The surface this binder covers is mostly helical, with a few loop residues alongside. It combines tryptophan, phenylalanine and leucine side chains with charged lysines, glutamates and an arginine. It belongs to a putative 2'-deoxynucleoside 5'-phosphate N-hydrolase 1 from Methanolobus.

The target: MKVFLSASIRGGRQMLSTYIEMCAYLQESGYQVPSWHVADPELEKTESLLTEQEIYIRDMEFLEKSDCMIAEVSTPSIGVGYEVCSALHRDMPVMCLYTPEANVSAMILGDERIICREYDSIGSMKKEIDDFLNSVNKP

The starting design, a 69-residue minibinder: NAIRDYDPNDPAESKEYADDLFISVLHALYFLKAEHGGEEADRLRARLRAADDAGDIPALEDLYRRLFN

This is the structural model for those sequences.
């Protein structure tokens, strides 16, 4: 099963360590993460040599091949919002994760199609990931 | 290593394998473009798109081997 991990790039990278933990946990759990580049500390260097169209096409191709989405939405990001909306239009299961301090948009919290879950530790984050992915894998 | 055995008569297994190859190759092509400039990477990306559109797993495998050998 392929999980698209969506997380802030241009909205800010202050939570990169969390994105690394999320990606590693998904991979250790046996899921493929087509968008693993979102958790790559070298991403900004790689993307500085790509056009905006190339970045967009790459991310949409990975989304197309994914079965579900997990988005970290604590840091506001236009790109994450765009990807969440795109996943919903593809009828993909979507979970959005955020910290207690986050000011998450009503466009996320108010959309009944999105599974919105707060986490306050790496442990509670992993539990929410497990619960979501178990629900997606049910026959 | 994304190269593995699969059942070509199982459409779900075939699609999963093709998608795994596609994703691995596309990541490698973006690293190639970032490090060495774009003309070879752009040609190989066009081949990758064509192979994926056709469901051509041997072509996807050839691209993977080119980039990871």

All structures and outcomes here are computed rather than measured, by modelling each complex and assessing its interface.

The binder lays its first helix across this surface, and its second helix adds salt bridges. Each variant is built on and compared with the incumbent, the best design so far. Mutations are always in the binder.

What does Phe31→Gln do in the first helix?

Prediction: Computed binding goes up. Phenylalanine rests against the target's Trp36, whereas the polar glutamine finds no lasting partner. The binder's neighboring Tyr30 gains packing against target Glu54, which may contribute. This variant becomes the incumbent.

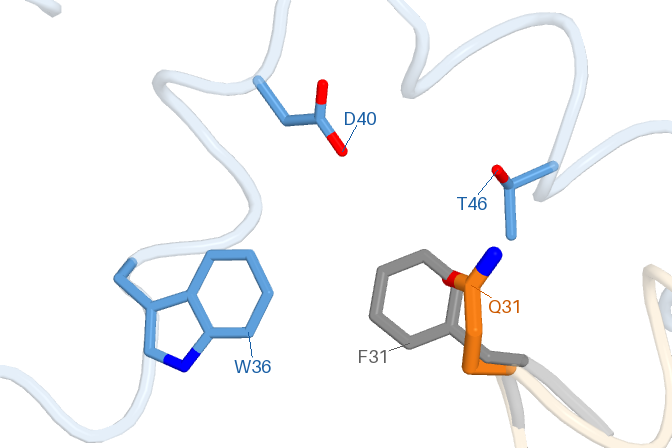
Phe31→Gln, with the old side chain gray, the new one orange, and target residues Trp36, Asp40 and Thr46 blue. Only one of the repeated predictions is pictured each time, with dashes for its possible hydrogen bonds; the text counts only contacts that most of the models share.

How does Glu16→Lys/Leu26→Tyr/Ala34→Leu fare, all in the first helix?

Prediction: It underperforms in silico and is dropped. Lys16 puts a positive charge near the target's Lys2. Tyr26 touches target Arg58 and Phe62, as leucine does, and Leu34 reaches target Leu49 as well as Thr46. The binder's Tyr30 trades packing on Glu54 and Arg58 for contact with Thr46, and its His27 loses target His37. Repulsion or crowding could be responsible.

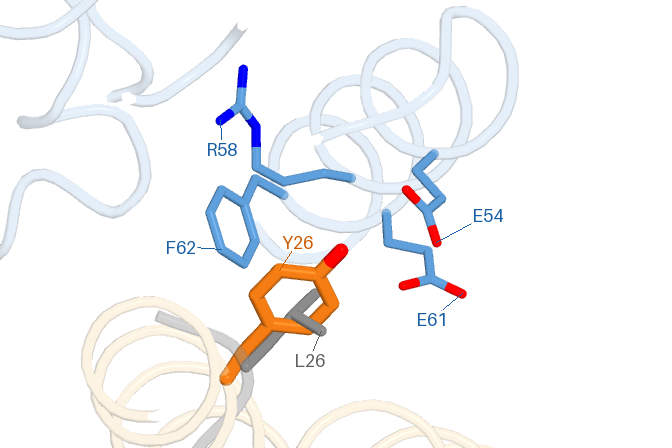
Leu26→Tyr beside target Glu54, Arg58, Glu61 and Phe62.

What about Ser14→Ala in the same helix?

Prediction: Computed binding is about the same. Alanine generally suits helices, but neither residue has a steady contact with the target. The incumbent stays.

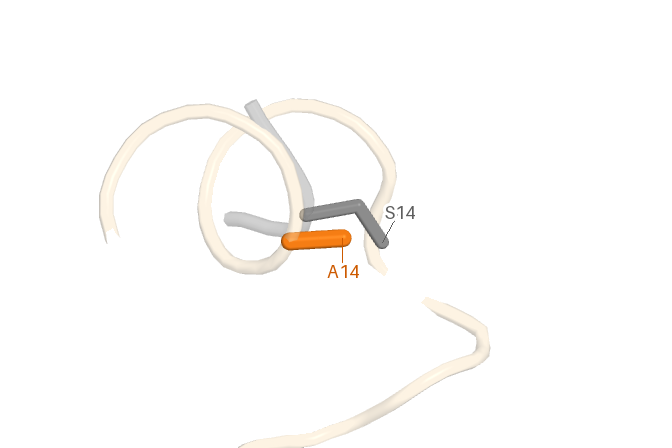
Ser14→Ala, with no target residue near enough to show.

What happens with Ala2→Pro/Arg45→Leu/Ala59→Gly?

Prediction: The trio is expected to enhance affinity and is carried forward. Position 2, in the opening loop, and position 59, in the third helix, lie off the interface. In the second helix, Leu45 gives up arginine's salt bridge to target Glu54. Meanwhile, binder Leu26 switches from target Arg58 to Glu61, and binder Ala34 from target Thr46 to Leu49. These contacts do not clearly explain the gain.

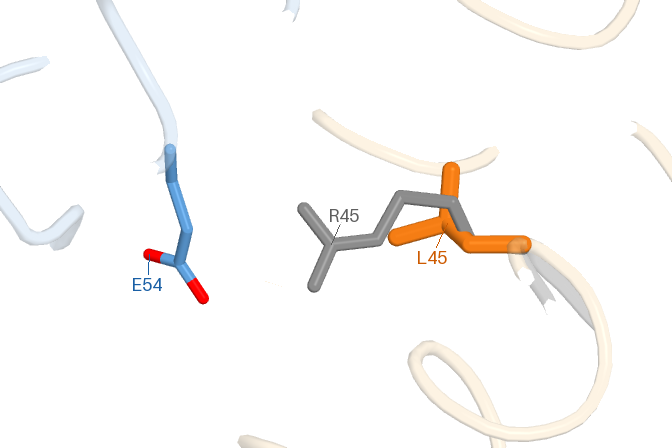
Arg45→Leu beside target Glu54.

Back in the first helix, what comes of Asp19→Val/Phe22→Leu/Tyr30→Thr?

Prediction: It is strongly disfavored by the calculation, and the binder cannot be placed reliably. In the incumbent, Asp19 forms a salt bridge with target Lys65, Phe22 lies against Glu61 and Lys65, and Tyr30 against Glu54 and Arg58. Removing a charge and two aromatic rings plausibly strips away too much support.

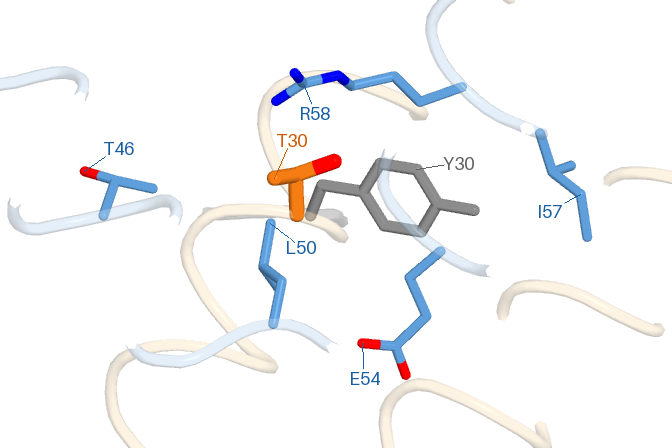
Tyr30→Thr among target Thr46, Leu50, Glu54, Ile57 and Arg58.

And Asp20→Glu/Ile23→Pro/Ala34→Glu, along the same helix?

Prediction: Computed binding falls sharply, with no trustworthy arrangement of the complex. The incumbent's Asp20 pairs with target Lys2 and hydrogen-bonds to Gln32, its Ile23 nestles among Lys2, Pro34, Phe62 and Lys65, and its Ala34 touches Leu49. Proline could cost both packing and helix geometry, although either glutamate may also hurt.

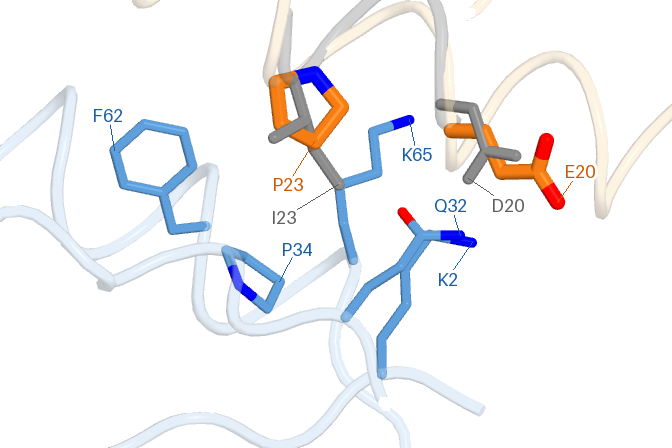
Ile23→Pro and Asp20→Glu, overlaid on the earlier design's pose, with target Lys2, Gln32, Pro34, Phe62 and Lys65.

What is the effect of Asp19→Leu/Lys33→Met?

Prediction: The pair is predicted to destabilize the complex severely, leaving the binder's position uncertain. These uncharged replacements cannot form the salt bridges from Asp19 to target Lys65 and from Lys33 to target Glu54. Those widely spaced pairs may help align the first helix.

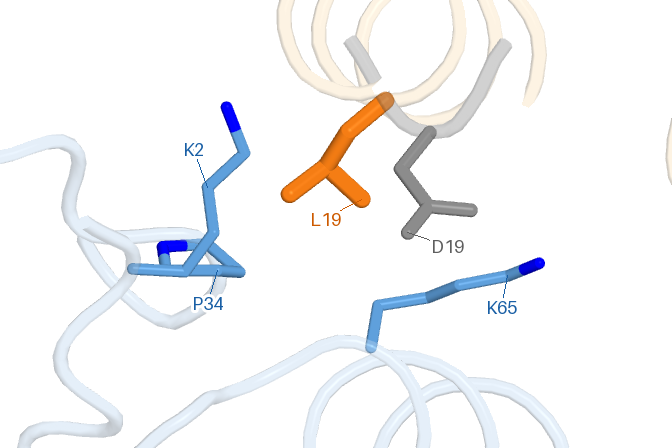
Asp19→Leu near target Lys2, Pro34 and Lys65.

How does Ile23→Thr/Tyr30→Phe compare?

Prediction: It underperforms by a wide margin in silico. The smaller, polar Thr23 keeps target Phe62 and Lys65 but loses Lys2 and Pro34, and binder Leu26 loses target Glu61. Phe30 lacks tyrosine's hydroxyl, yet still meets target Glu54 and Arg58 and adds Leu50. The contacts cast suspicion on position 23, though neither mutation is tested alone.

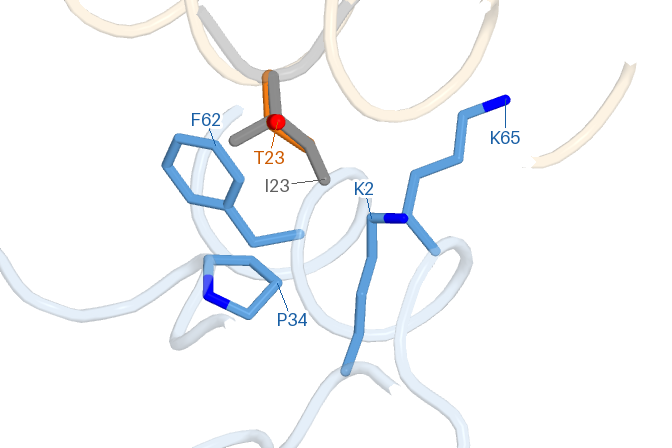
Ile23→Thr with target Lys2, Pro34, Phe62 and Lys65.

What does Ile3→Leu do in the opening loop?

Prediction: Expected affinity is essentially unchanged. One hydrophobic side chain replaces its isomer, neither engages the target, and the incumbent remains.

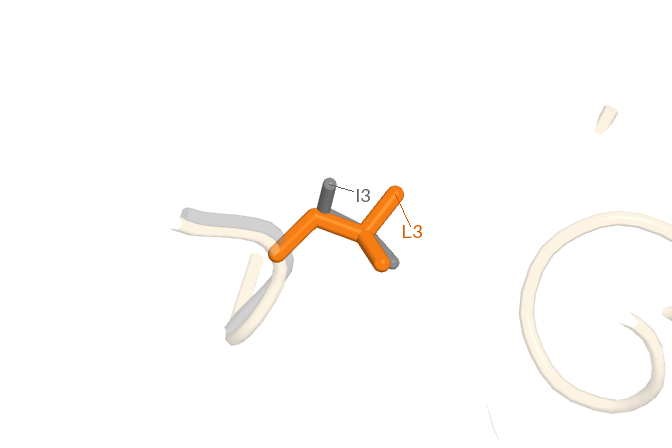
Ile3→Leu, with no target residue within drawing range.

And the nearby Asp5→Glu?

Prediction: The calculation has no real preference. This loop residue grows longer, keeps its charge and still has no steady partner on the target. Aspartate stays.

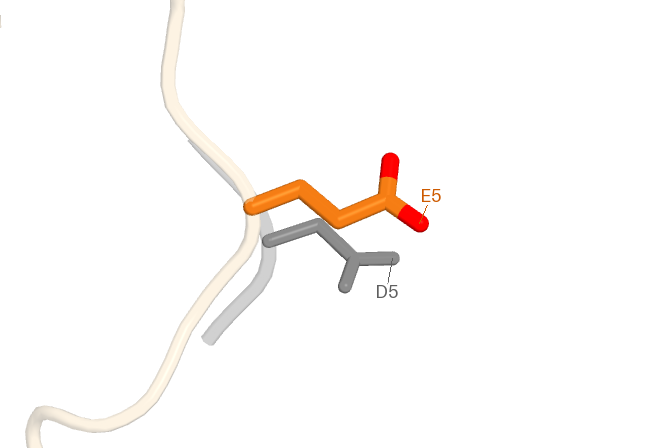
Asp5→Glu, with no target residue close enough to appear.

What follows from Ser24→Pro, within the first helix?

Prediction: It is predicted to stabilize the complex and joins the incumbent. Neither residue holds on to the target, but binder Leu26 regains target Arg58, and binder Tyr30 hydrogen-bonds to the backbone of Glu54. Proline usually disrupts helices; here it may adjust the helix in a way that seats these side chains better.

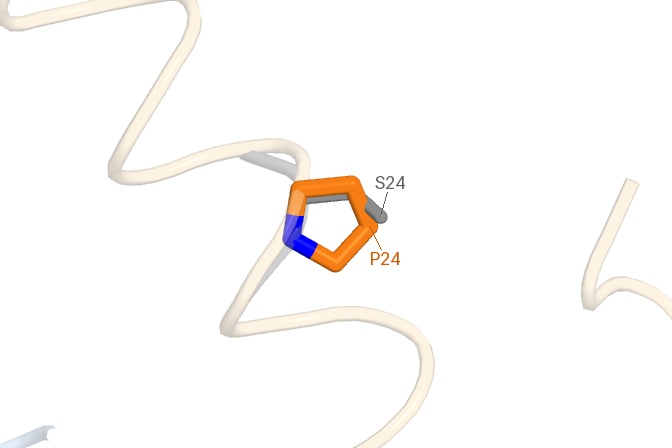
Ser24→Pro, with no target residue near enough to draw.

How does Glu16→Arg/Leu32→Glu fare in that helix?

Prediction: It is expected to reduce affinity greatly and is discarded. Arg16 only grazes target Lys2, as glutamate does, and position 32 stays off the interface. Yet the binder shifts, and its Leu26 loses target Arg58. A positive charge near Lys2 is a possible cause.

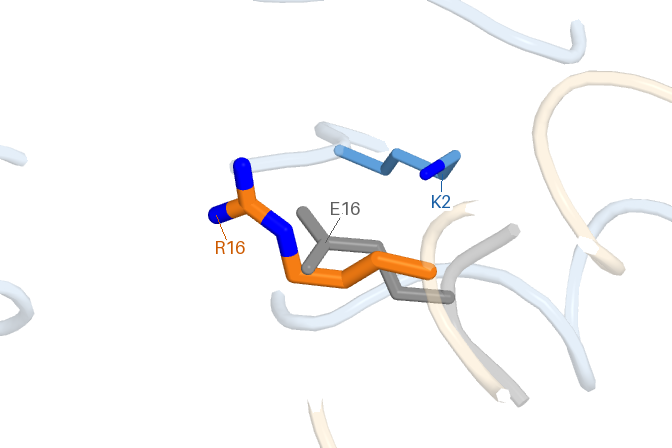
Glu16→Arg near target Lys2.

What about the combination Ser14→Ala/Leu32→Glu?

Prediction: This variant outperforms the incumbent in silico and replaces it. Neither position has a steady target contact before or after, so contacts offer no explanation. Since Glu32 is acceptable here, Arg16 looks the likelier liability in the previous variant.

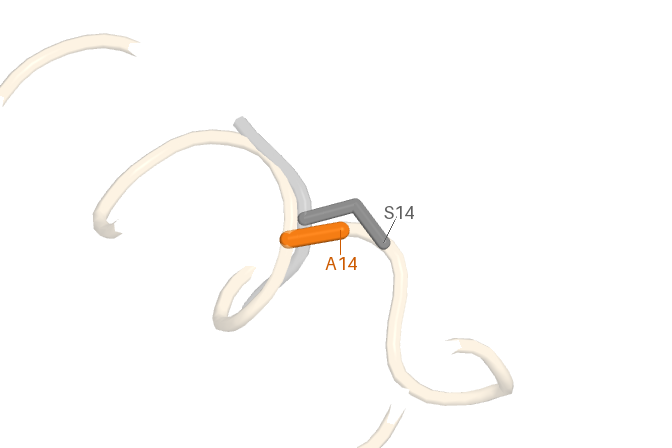
Ser14→Ala, with no target residue close enough to include.

What happens with Lys33→Gly, late in the first helix?

Prediction: Computed binding goes down steeply. Lysine lies against target Leu50 and Glu54 and forms a salt bridge with the latter, while glycine does none of this. Binder Tyr30 also loses its hydrogen bond to the Glu54 backbone. Both lysine's long hydrocarbon stem and its charged tip probably matter, and glycine may loosen the helix too.

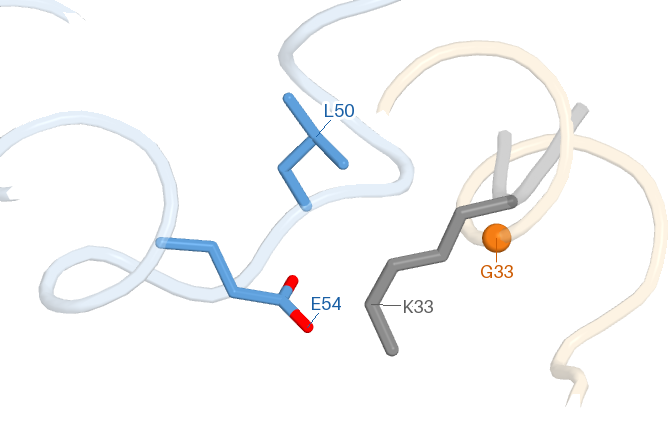
Lys33→Gly beside target Leu50 and Glu54.

Earlier in that helix, what does Lys15→Tyr/Glu16→Met do?

Prediction: The calculation heavily disfavors it. Tyr15 removes a positive charge near target Lys65, and Met16 merely brushes Lys2, as glutamate does, while binder Leu26 loses target Arg58. These changes hardly explain so large a drop. Every variant replacing Glu16 does worse, hinting that its negative charge helps, but each carries other mutations.

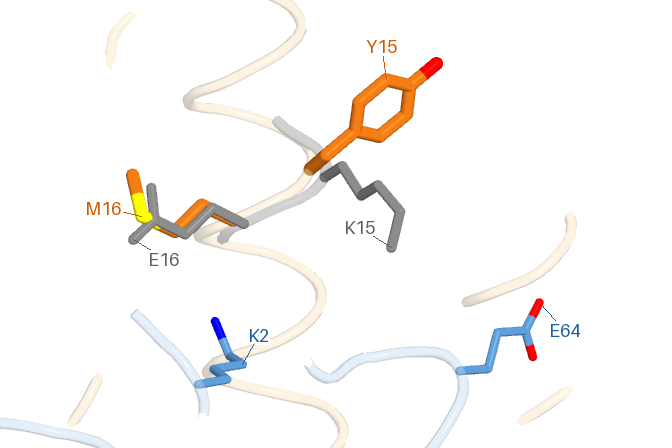
Glu16→Met and Lys15→Tyr with target Lys2 and Glu64.

What is the effect of Arg49→His in the second helix?

Prediction: Modelled affinity is much reduced. Histidine still touches target Glu61, but a hydrogen bond replaces arginine's salt bridge. Binder Leu26 loses Glu61, and binder Tyr30 loses its bond to the Glu54 backbone. A shorter, mostly neutral side chain seems a poor substitute.

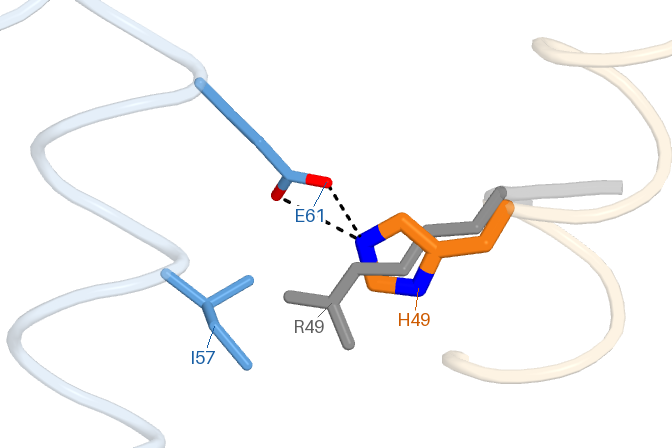
Arg49→His beside target Ile57 and Glu61.

And Arg49→Glu at the same position?

Prediction: It is predicted to destabilize the complex markedly, so arginine stays. A negative charge now faces target Glu61 in place of the salt bridge, and binder Tyr30 again loses its hydrogen bond. Both substitutions suggest that this position needs a positive charge with reach.

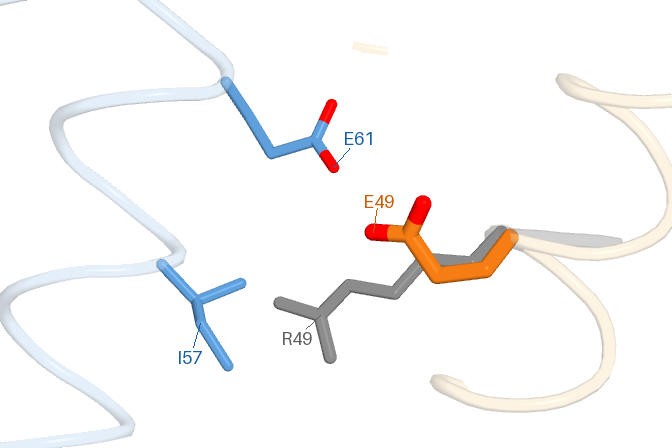
Arg49→Glu beside target Ile57 and Glu61.

The best design overall carries Ala2→Pro/Ser14→Ala/Ser24→Pro/Phe31→Gln/Leu32→Glu/Arg45→Leu/Ala59→Gly. It far outperforms the start in silico, with a confidently predicted interface.

Its sequence: NPIRDYDPNDPAEAKEYADDLFIPVLHALYQEKAEHGGEEADRLLARLRAADDAGDIPGLEDLYRRLFN

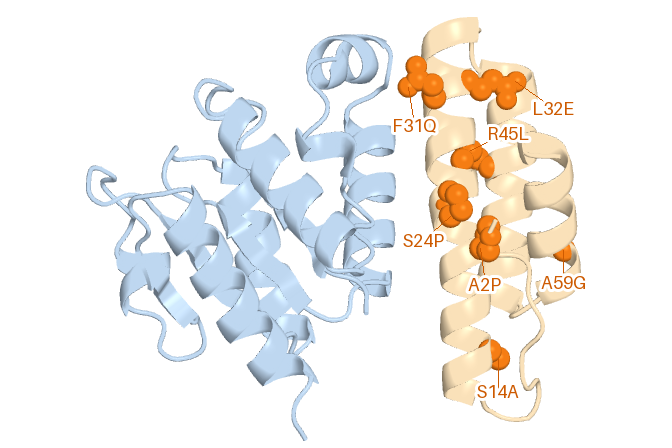
The final complex, with the target pale blue, the binder pale orange, and side chains that differ from the start as orange spheres.

None of the retained mutations makes a steady contact with the target. The predictions favor keeping the main binding residues and adjusting their surroundings. On the first helix, that means hydrophobic Phe22, Ile23 and Leu26 over the target's Phe62 and the stems of nearby charged residues. Binder His27, never varied, hydrogen-bonds to target Trp36 and the Pro34 backbone, while Tyr30 supplies an aromatic ring and a hydrogen bond at target Glu54.

Around this core, the predictions favor complementary charges: acidic Asp19 and Asp52 for target Lys65, Asp20 for target Lys2, and long, basic Lys33 and Arg49 for target Glu54 and Glu61. The last two have the clearest support, from single mutations. The calculation disfavors shortening or neutralizing those basic side chains and facing Glu61 with an acid. On the less direct evidence of combined mutations, it also disfavors making position 19 hydrophobic, shrinking Ile23 and placing a positive charge near the target's Lys2.